Client: The target is an AfsR/SARP family transcriptional regulator from Actinomycetes: MPLHFDLLGPLTVSRDGRPVALGSTKQQLVLAALLLRPGEAISANELMTMVWGDQSPASAAANLRTYLRGLRQALDCAAGERRRILTTSGGYLLRVEPDERDVDRFDAAAARGRAALAAGDPAAALPELALALGMWRG

The starting minibinder is: LKDKGSEAVKEIEKLQQELKGSLILSMLDLMGENLEKYKKNPKINKKLFKFKKKLQKAVEEGSDVEKLKELYKEMKEIVKEVKSQ

Backbone model:
């Protein structure tokens, strides 16, 4: 089931065009951190700093595990599909397929515009740059 | 007979379109490169979205290079602010 992650505005996730419930604000901060560095392991300590800053409660590690469990329930679907949030020796990472993030589509459109400018074709570049710009939703 | 003034006007127009494209691309790069910082600072992210609406309108209206340079200065100030946080 394809997922779409929107970061260029309020954080939203959809599956087959339908919104996915993401839980609490702190749980969503964890997801946002993972989405900004897809495929990159982020340590538990770094995630706790992103959520609580210098004000981590004594229960921060347990709370983080609860948030990750909630995100796994929200993002993982059918049996046999690869899990999205993986635990590794370096921490937690989010597996993202190509073009699942609006940021990926933004980067691709900007790259096409850049290529057209390099080819001396600004008329071809402008629609791609306008497309990239339009992906920012607030 | 070809109008030599018409050819010069077309060349100037192409160069202006190239400069517009470069300015828009530069602003998009600044938006994308600092995404994590904008997500961490809601007040500055709100400024960024208001700026994005201005840029989008300018692009849709075919605004000239001078308007885009003005917007580029505004974008640089937003980047300076978010990096100072």
């Amino acid at each position: 089931m394809p997922l779409h992650f929107d970061l260029l505005g309020p954080l939203t996730v959809s599956r087959d065009g339908r919104p996915v419930a993401l839980g609490s604000t702190k749980q969503q901060l964890v997801l946002a951190a993972l989405l900004l560095r897809p495929g990159e392991a982020i340590s538990a300590n770094e995630l706790m700093t992103m959520v609580w800053g210098d004000q981590s409660p004594a229960s921060a590690a347990a709370n983080l595990r609860t948030y990750l469990r909630g995100l796994r329930q929200a993002l993982d679907c059918a049996a046999g599909e690869r899990r999205r949030i993986l635990t590794t020796s370096g921490g937690y990472l989010l597996r993202v397929e190509p073009d699942e993030r609006d940021v990926d589509r933004f980067d691709a459109a900007a790259a096409r515009g850049r290529a057209a400018l390099a080819a001396g074709d600004p008329a071809a570049a402008l629609p791609e740059l306008a497309l990239a710009l339009g992906m920012w939703r607030g | 007979l070809k109008d030599k003034g018409s050819e010069a006007v077309k060349e100037i127009e192409k160069l202006q379109q190239e400069l517009k494209g470069s300015l828009i691309l530069s602003m998009l790069d600044l938006m994308g490169e600092n995404l994590e910082k904008y997500k961490k600072n809601p007040k500055i992210n709100k400024k960024l979205f208001k700026f994005k609406k201005k840029l989008q309108k300018a692009v849709e209206e075919g605004s000239d290079v001078e308007k885009l340079k003005e917007l580029y200065k505004e974008m640089k100030e937003i980047v300076k602010e978010v990096k100072s946080q």

Consultant: Every structure and binding effect here is a prediction, not an experimental finding.

Client: Are Q17L, G21F and L48V favourable or unfavourable? Binder Q17 touches target P122, G21 grazes L117 and L129, and L48 meets W136.

Consultant: Strongly unfavourable, as predicted. The binder shifts position, and none of the new residues holds contact. Phenylalanine may be too bulky where glycine sat. The starting design remains the template.

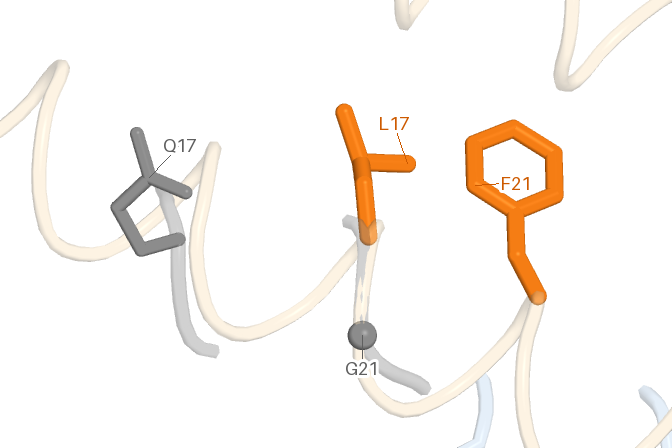
G21F and Q17L, with old side chains gray and new ones orange; target residues, blue in close-ups, are too distant to appear. Only one of the repeated predictions is pictured each time, with dashes for its possible hydrogen bonds; the discussion ignores those that don't recur across predictions.

Client: What do L1F and Y38F do to binding? Neither original residue steadily touches the target.

Consultant: They strengthen predicted binding, and this mutant becomes the template. Neither phenylalanine makes steady contact, so the interface offers no explanation.

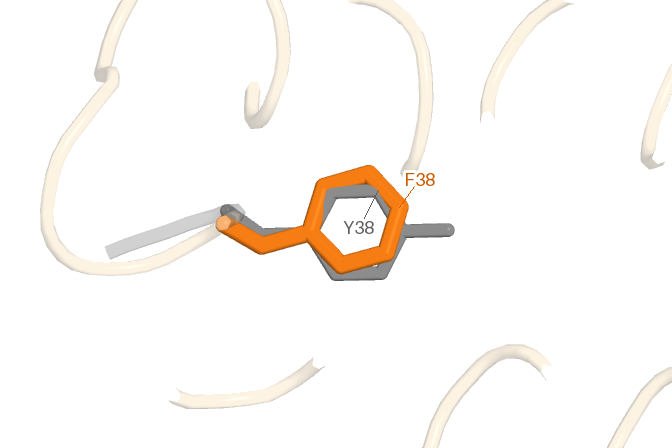
Y38F, with no target residue nearby.

Client: Is binding gained or reduced with L25M, K40D and V59A? Binder L25 lies against target R114, L117 and L129, K40 is near the like-charged R37, and V59 skims A130 and L133.

Consultant: Reduced, in the model. The binder sits differently, with all three positions out of contact. Losing leucine's fit may outweigh any relief of charge repulsion.

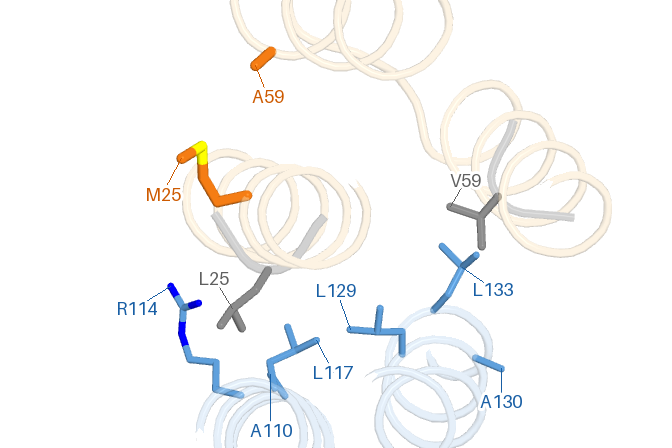
L25M and V59A with target R114, L117, L129 and L133.

Client: Predict how K14N, L25Y and K52M affect complex formation. Besides L25's contacts, binder K14 touches target P122 and hydrogen-bonds to G120's backbone; K52 touches L133 and W136, bonding to the latter's backbone.

Consultant: It is predicted to be heavily disfavoured. Both hydrogen bonds vanish, Y25 trades target L117 for A110, and binder D29 loses its salt bridge to R114. Those polar losses probably contribute.

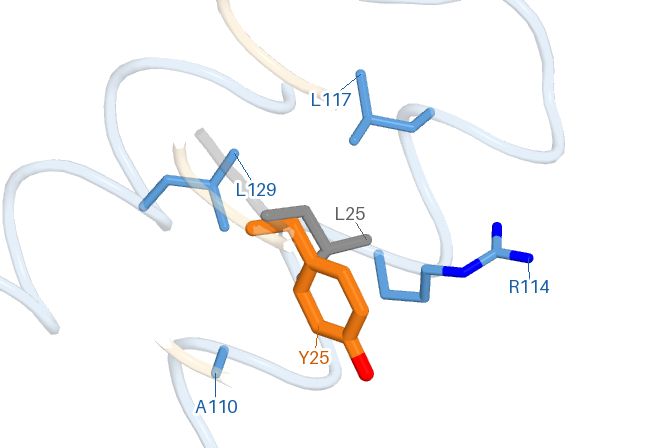
L25Y with target A110, R114, L117 and L129.

Client: Are Q16E and L55F favourable? Binder Q16 has no steady partner, while L55 rests on target L133.

Consultant: Unfavourable, by prediction. E16 stays free and F55 still meets L133, so the contacts leave the decline unexplained.

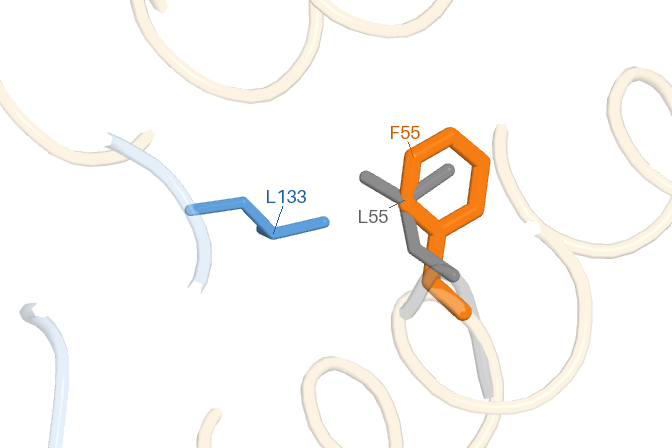
L55F beside target L133.

Client: What do I12V and F49M do? Binder I12 is off the interface, and F49 covers target R137 and G138.

Consultant: Nothing notable; predicted binding holds steady, and the template stays. M49 keeps both contacts and adds W136, suggesting that a flexible hydrophobic chain can substitute for the ring.

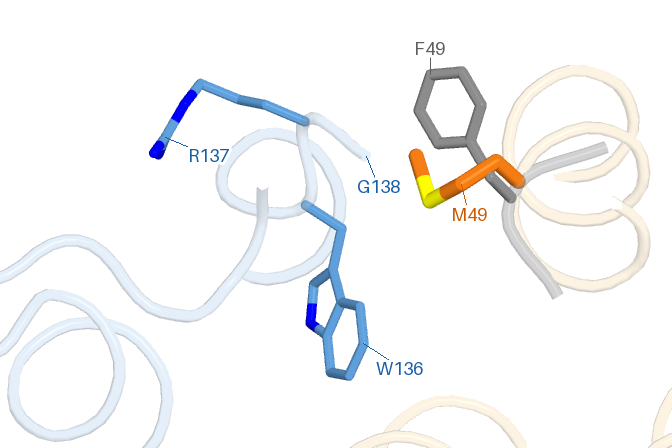
F49M with target W136, R137 and G138.

Client: Is binding gained or reduced with M31I, L48I and K52M? All three originals contact target W136, and M31 and K52 also reach L133.

Consultant: Sharply reduced, in the prediction. I31 and M52 keep only W136, I48 loses contact, and the lysine's hydrogen bond goes. Isoleucine's branching may fit poorly, and methionine cannot donate that bond.

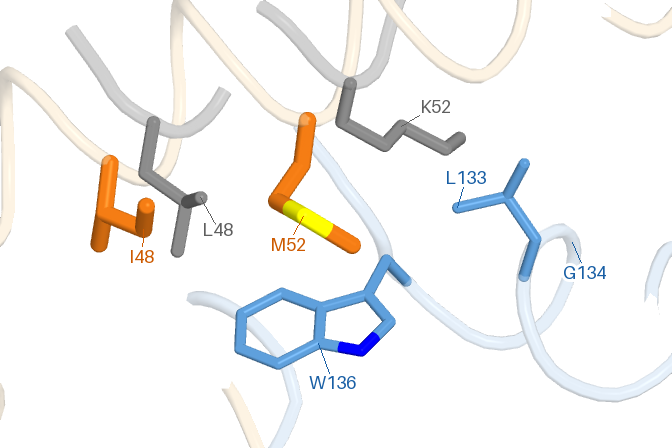
K52M and L48I with target L133, G134 and W136.

Client: How does complex formation respond to F49W and L55F, where the binder meets target R137, G138 and L133?

Consultant: It is predicted to be strongly disfavoured. Those contacts persist, but binder E36 loses its salt bridge to target R37, and N45 its hydrogen bond to G138. The larger rings may displace neighbouring residues.

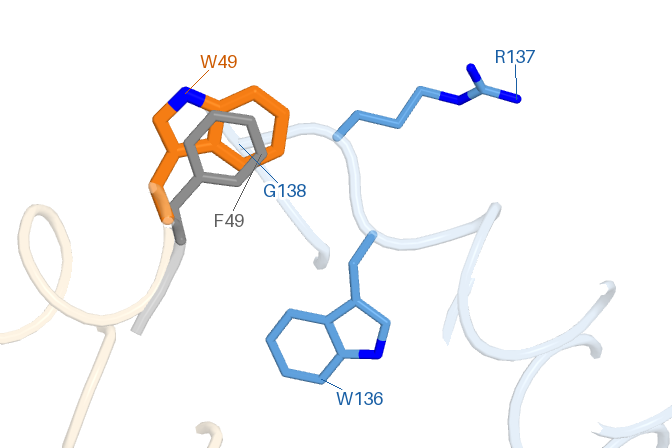
F49W with target W136, R137 and G138.

Client: Are L28G and K40E favourable or unfavourable? Binder L28 nestles among target F106, L129, A132 and L133; K40 is near R37.

Consultant: Unfavourable, as modelled. The binder relocates and neither position keeps contact. Glycine has no side chain to fill that hydrophobic patch, a likely cause.

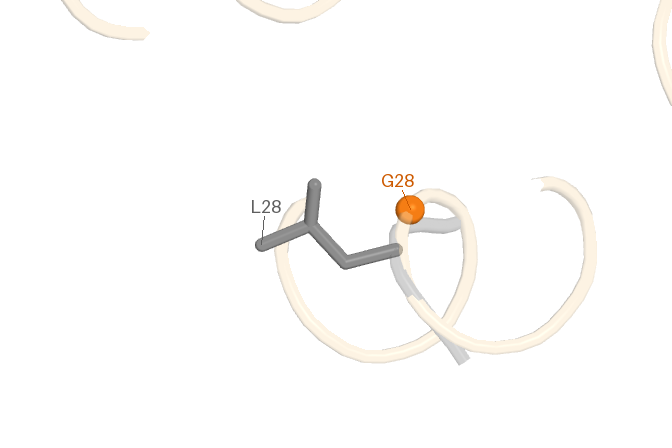
L28G, with no target residue nearby.

Client: What do L28E and K39L do? Binder L28 fills that patch, while K39 touches target L36 and hydrogen-bonds to the L7 and G9 backbones.

Consultant: They greatly weaken predicted binding, leaving no reliable arrangement of the complex. Burying a charge among hydrophobic residues is probably costly, though K39L may contribute.

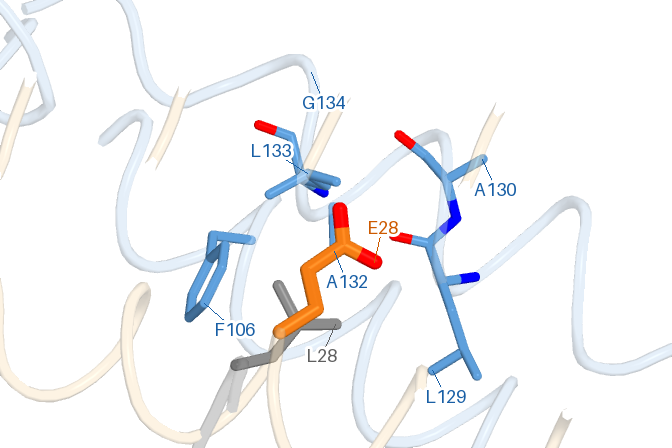
L28E overlaid on the template complex, with target F106, L129, A132 and L133.

Client: Is binding gained or reduced with G21Y, S22F and L55R? Binder G21 and S22 brush target L117, G21 also brushes L126 and L129, and L55 meets L133.

Consultant: Greatly reduced, in the model. The binder moves, F22 lands on target A110 and R114, and Y21 and R55 lack steady partners. Crowding near L117 and a charge beside L133 are plausible causes.

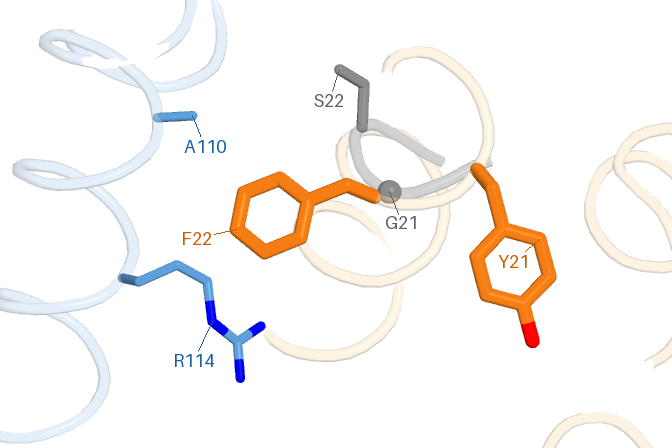
S22F and G21Y with target A110 and R114.

Client: Predict the outcome of K39N, K40E and L48F. The originals bond to target L7 and G9, neighbour R37, and touch W136, respectively.

Consultant: Complex formation is predicted to be heavily disfavoured. F48 retains W136, but the shorter N39 hardly reaches L7 and G9, E40 finds no partner, and binder E36 loses R37. That end probably loses grip without compensation.

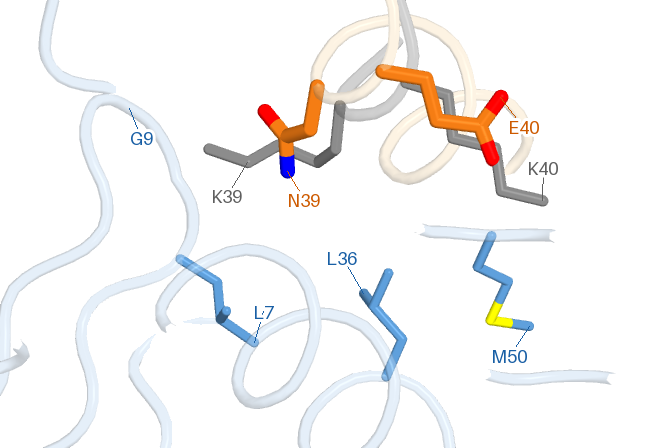
K39N and K40E with target L7, G9, L36 and M50.

Client: Are K39I, N45Y and L55F favourable? Binder K39 bonds to target L7 and G9, N45 bonds to G138's backbone, and L55 touches L133.

Consultant: Favourable, by prediction, and this becomes the template. I39 lies against target A32 and L36, while Y45 covers G9, W136 and R137 and hydrogen-bonds to R137's backbone. The added nonpolar contact plausibly offsets the lost bonds. F55 still meets L133 and appeared in two weaker mutants, so the other replacements seem likelier contributors.

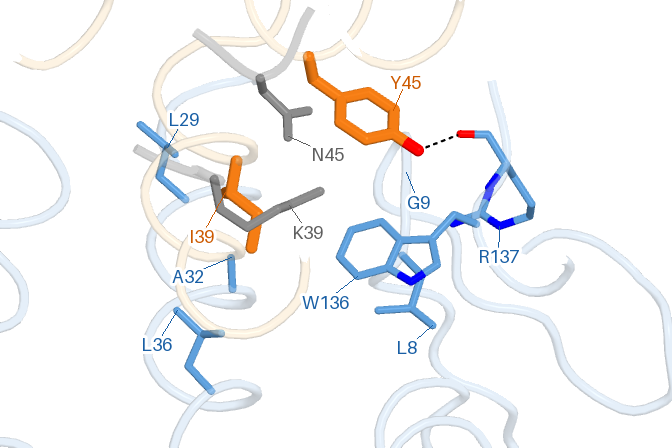
K39I and N45Y with target G9, A32, L36, W136 and R137.

Client: What do G21I, M31F and Y45N do? Binder G21 grazes target L117, L126 and L129, M31 touches W136, and Y45 spans G9, W136 and R137.

Consultant: They weaken predicted binding considerably. I21 engages target L117, P122 and L126, and F31 adds L8, but N45 holds only W136 and binder K14 loses G120 and P122. Bulk at position 21 may push the helix away, compounding the tyrosine's removal.

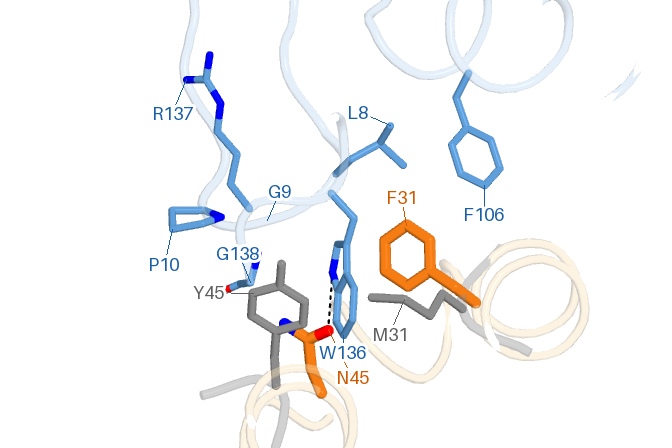
Y45N and M31F with target L8, G9, W136 and R137.

Client: Is binding gained or reduced with V9G, Q16E and K83Q? None of the originals steadily contacts the target.

Consultant: Gained, in the prediction, making this the template. The new residues also stay clear. Binder F49 picks up target W136 as F38 releases it, which hardly explains the gain.

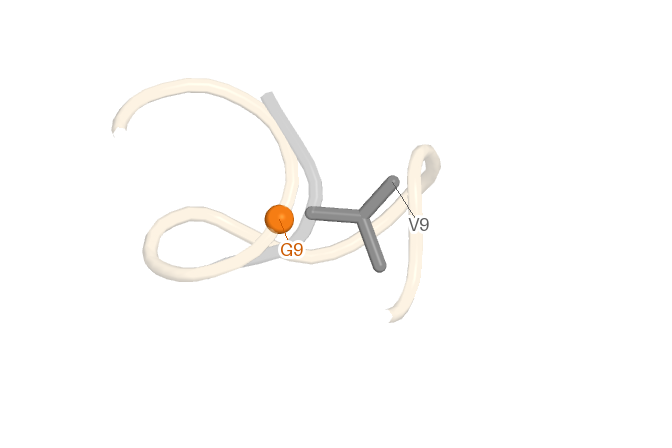
V9G, with no target residue nearby.

Client: Predict the outcome of K14Y, D29Q and E36N. Binder K14 holds target G120 and P122, D29 pairs with R114, and E36 touches L36 and M50.

Consultant: Complex formation is predicted to be disfavoured. Y14 keeps both neighbours without the hydrogen bond, Q29 cannot form the salt bridge, and N36 only skims L36. Weaker polar anchoring is the likely cost.

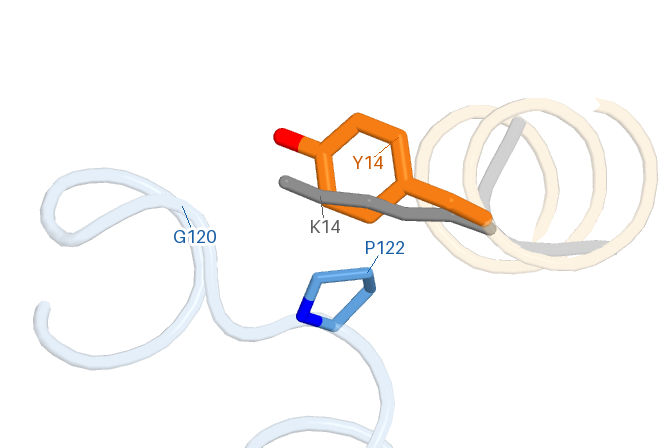
K14Y with target G120 and P122.

Client: Which design is best overall?

Consultant: The template carrying L1F, V9G, Q16E, Y38F, K39I, N45Y, L55F and K83Q, predicted to bind far better than the start, with a confidently modelled interface: FKDKGSEAGKEIEKLEQELKGSLILSMLDLMGENLEKFIKNPKIYKKLFKFKKKFQKAVEEGSDVEKLKELYKEMKEIVKEVQSQ

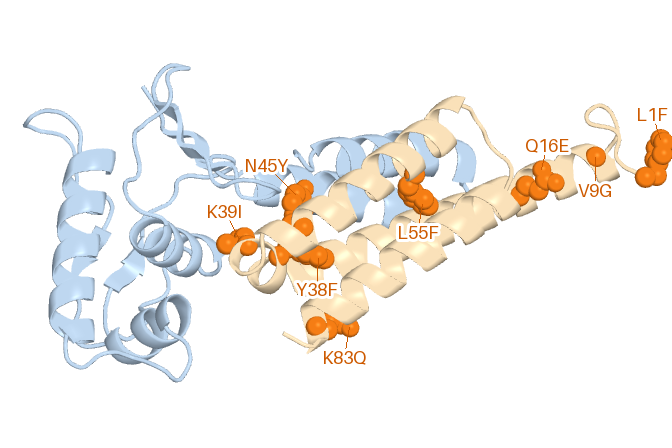
The final complex, target pale blue and binder pale orange, with changed side chains as orange spheres.

Client: What does this target want from a binder?

Consultant: The predictions favour a hydrophobic face along the first helix: binder I24, L25 and L28 on the target patch around L129, M31 and L35 on W136, and I39 on A32 and L36. From the second helix, they favour Y45 and either phenylalanine or methionine at 49 around target W136 and R137, with a hydrophobic residue at 55 on L133. The polar anchors are binder K14 and K52, bonding to the target backbone, and D29, pairing with R114.

They argue against bulk at binder position 21, glycine or charge at 28, tryptophan at 49, and removing those anchors. Replacements always came in groups, so each individual preference remains an inference.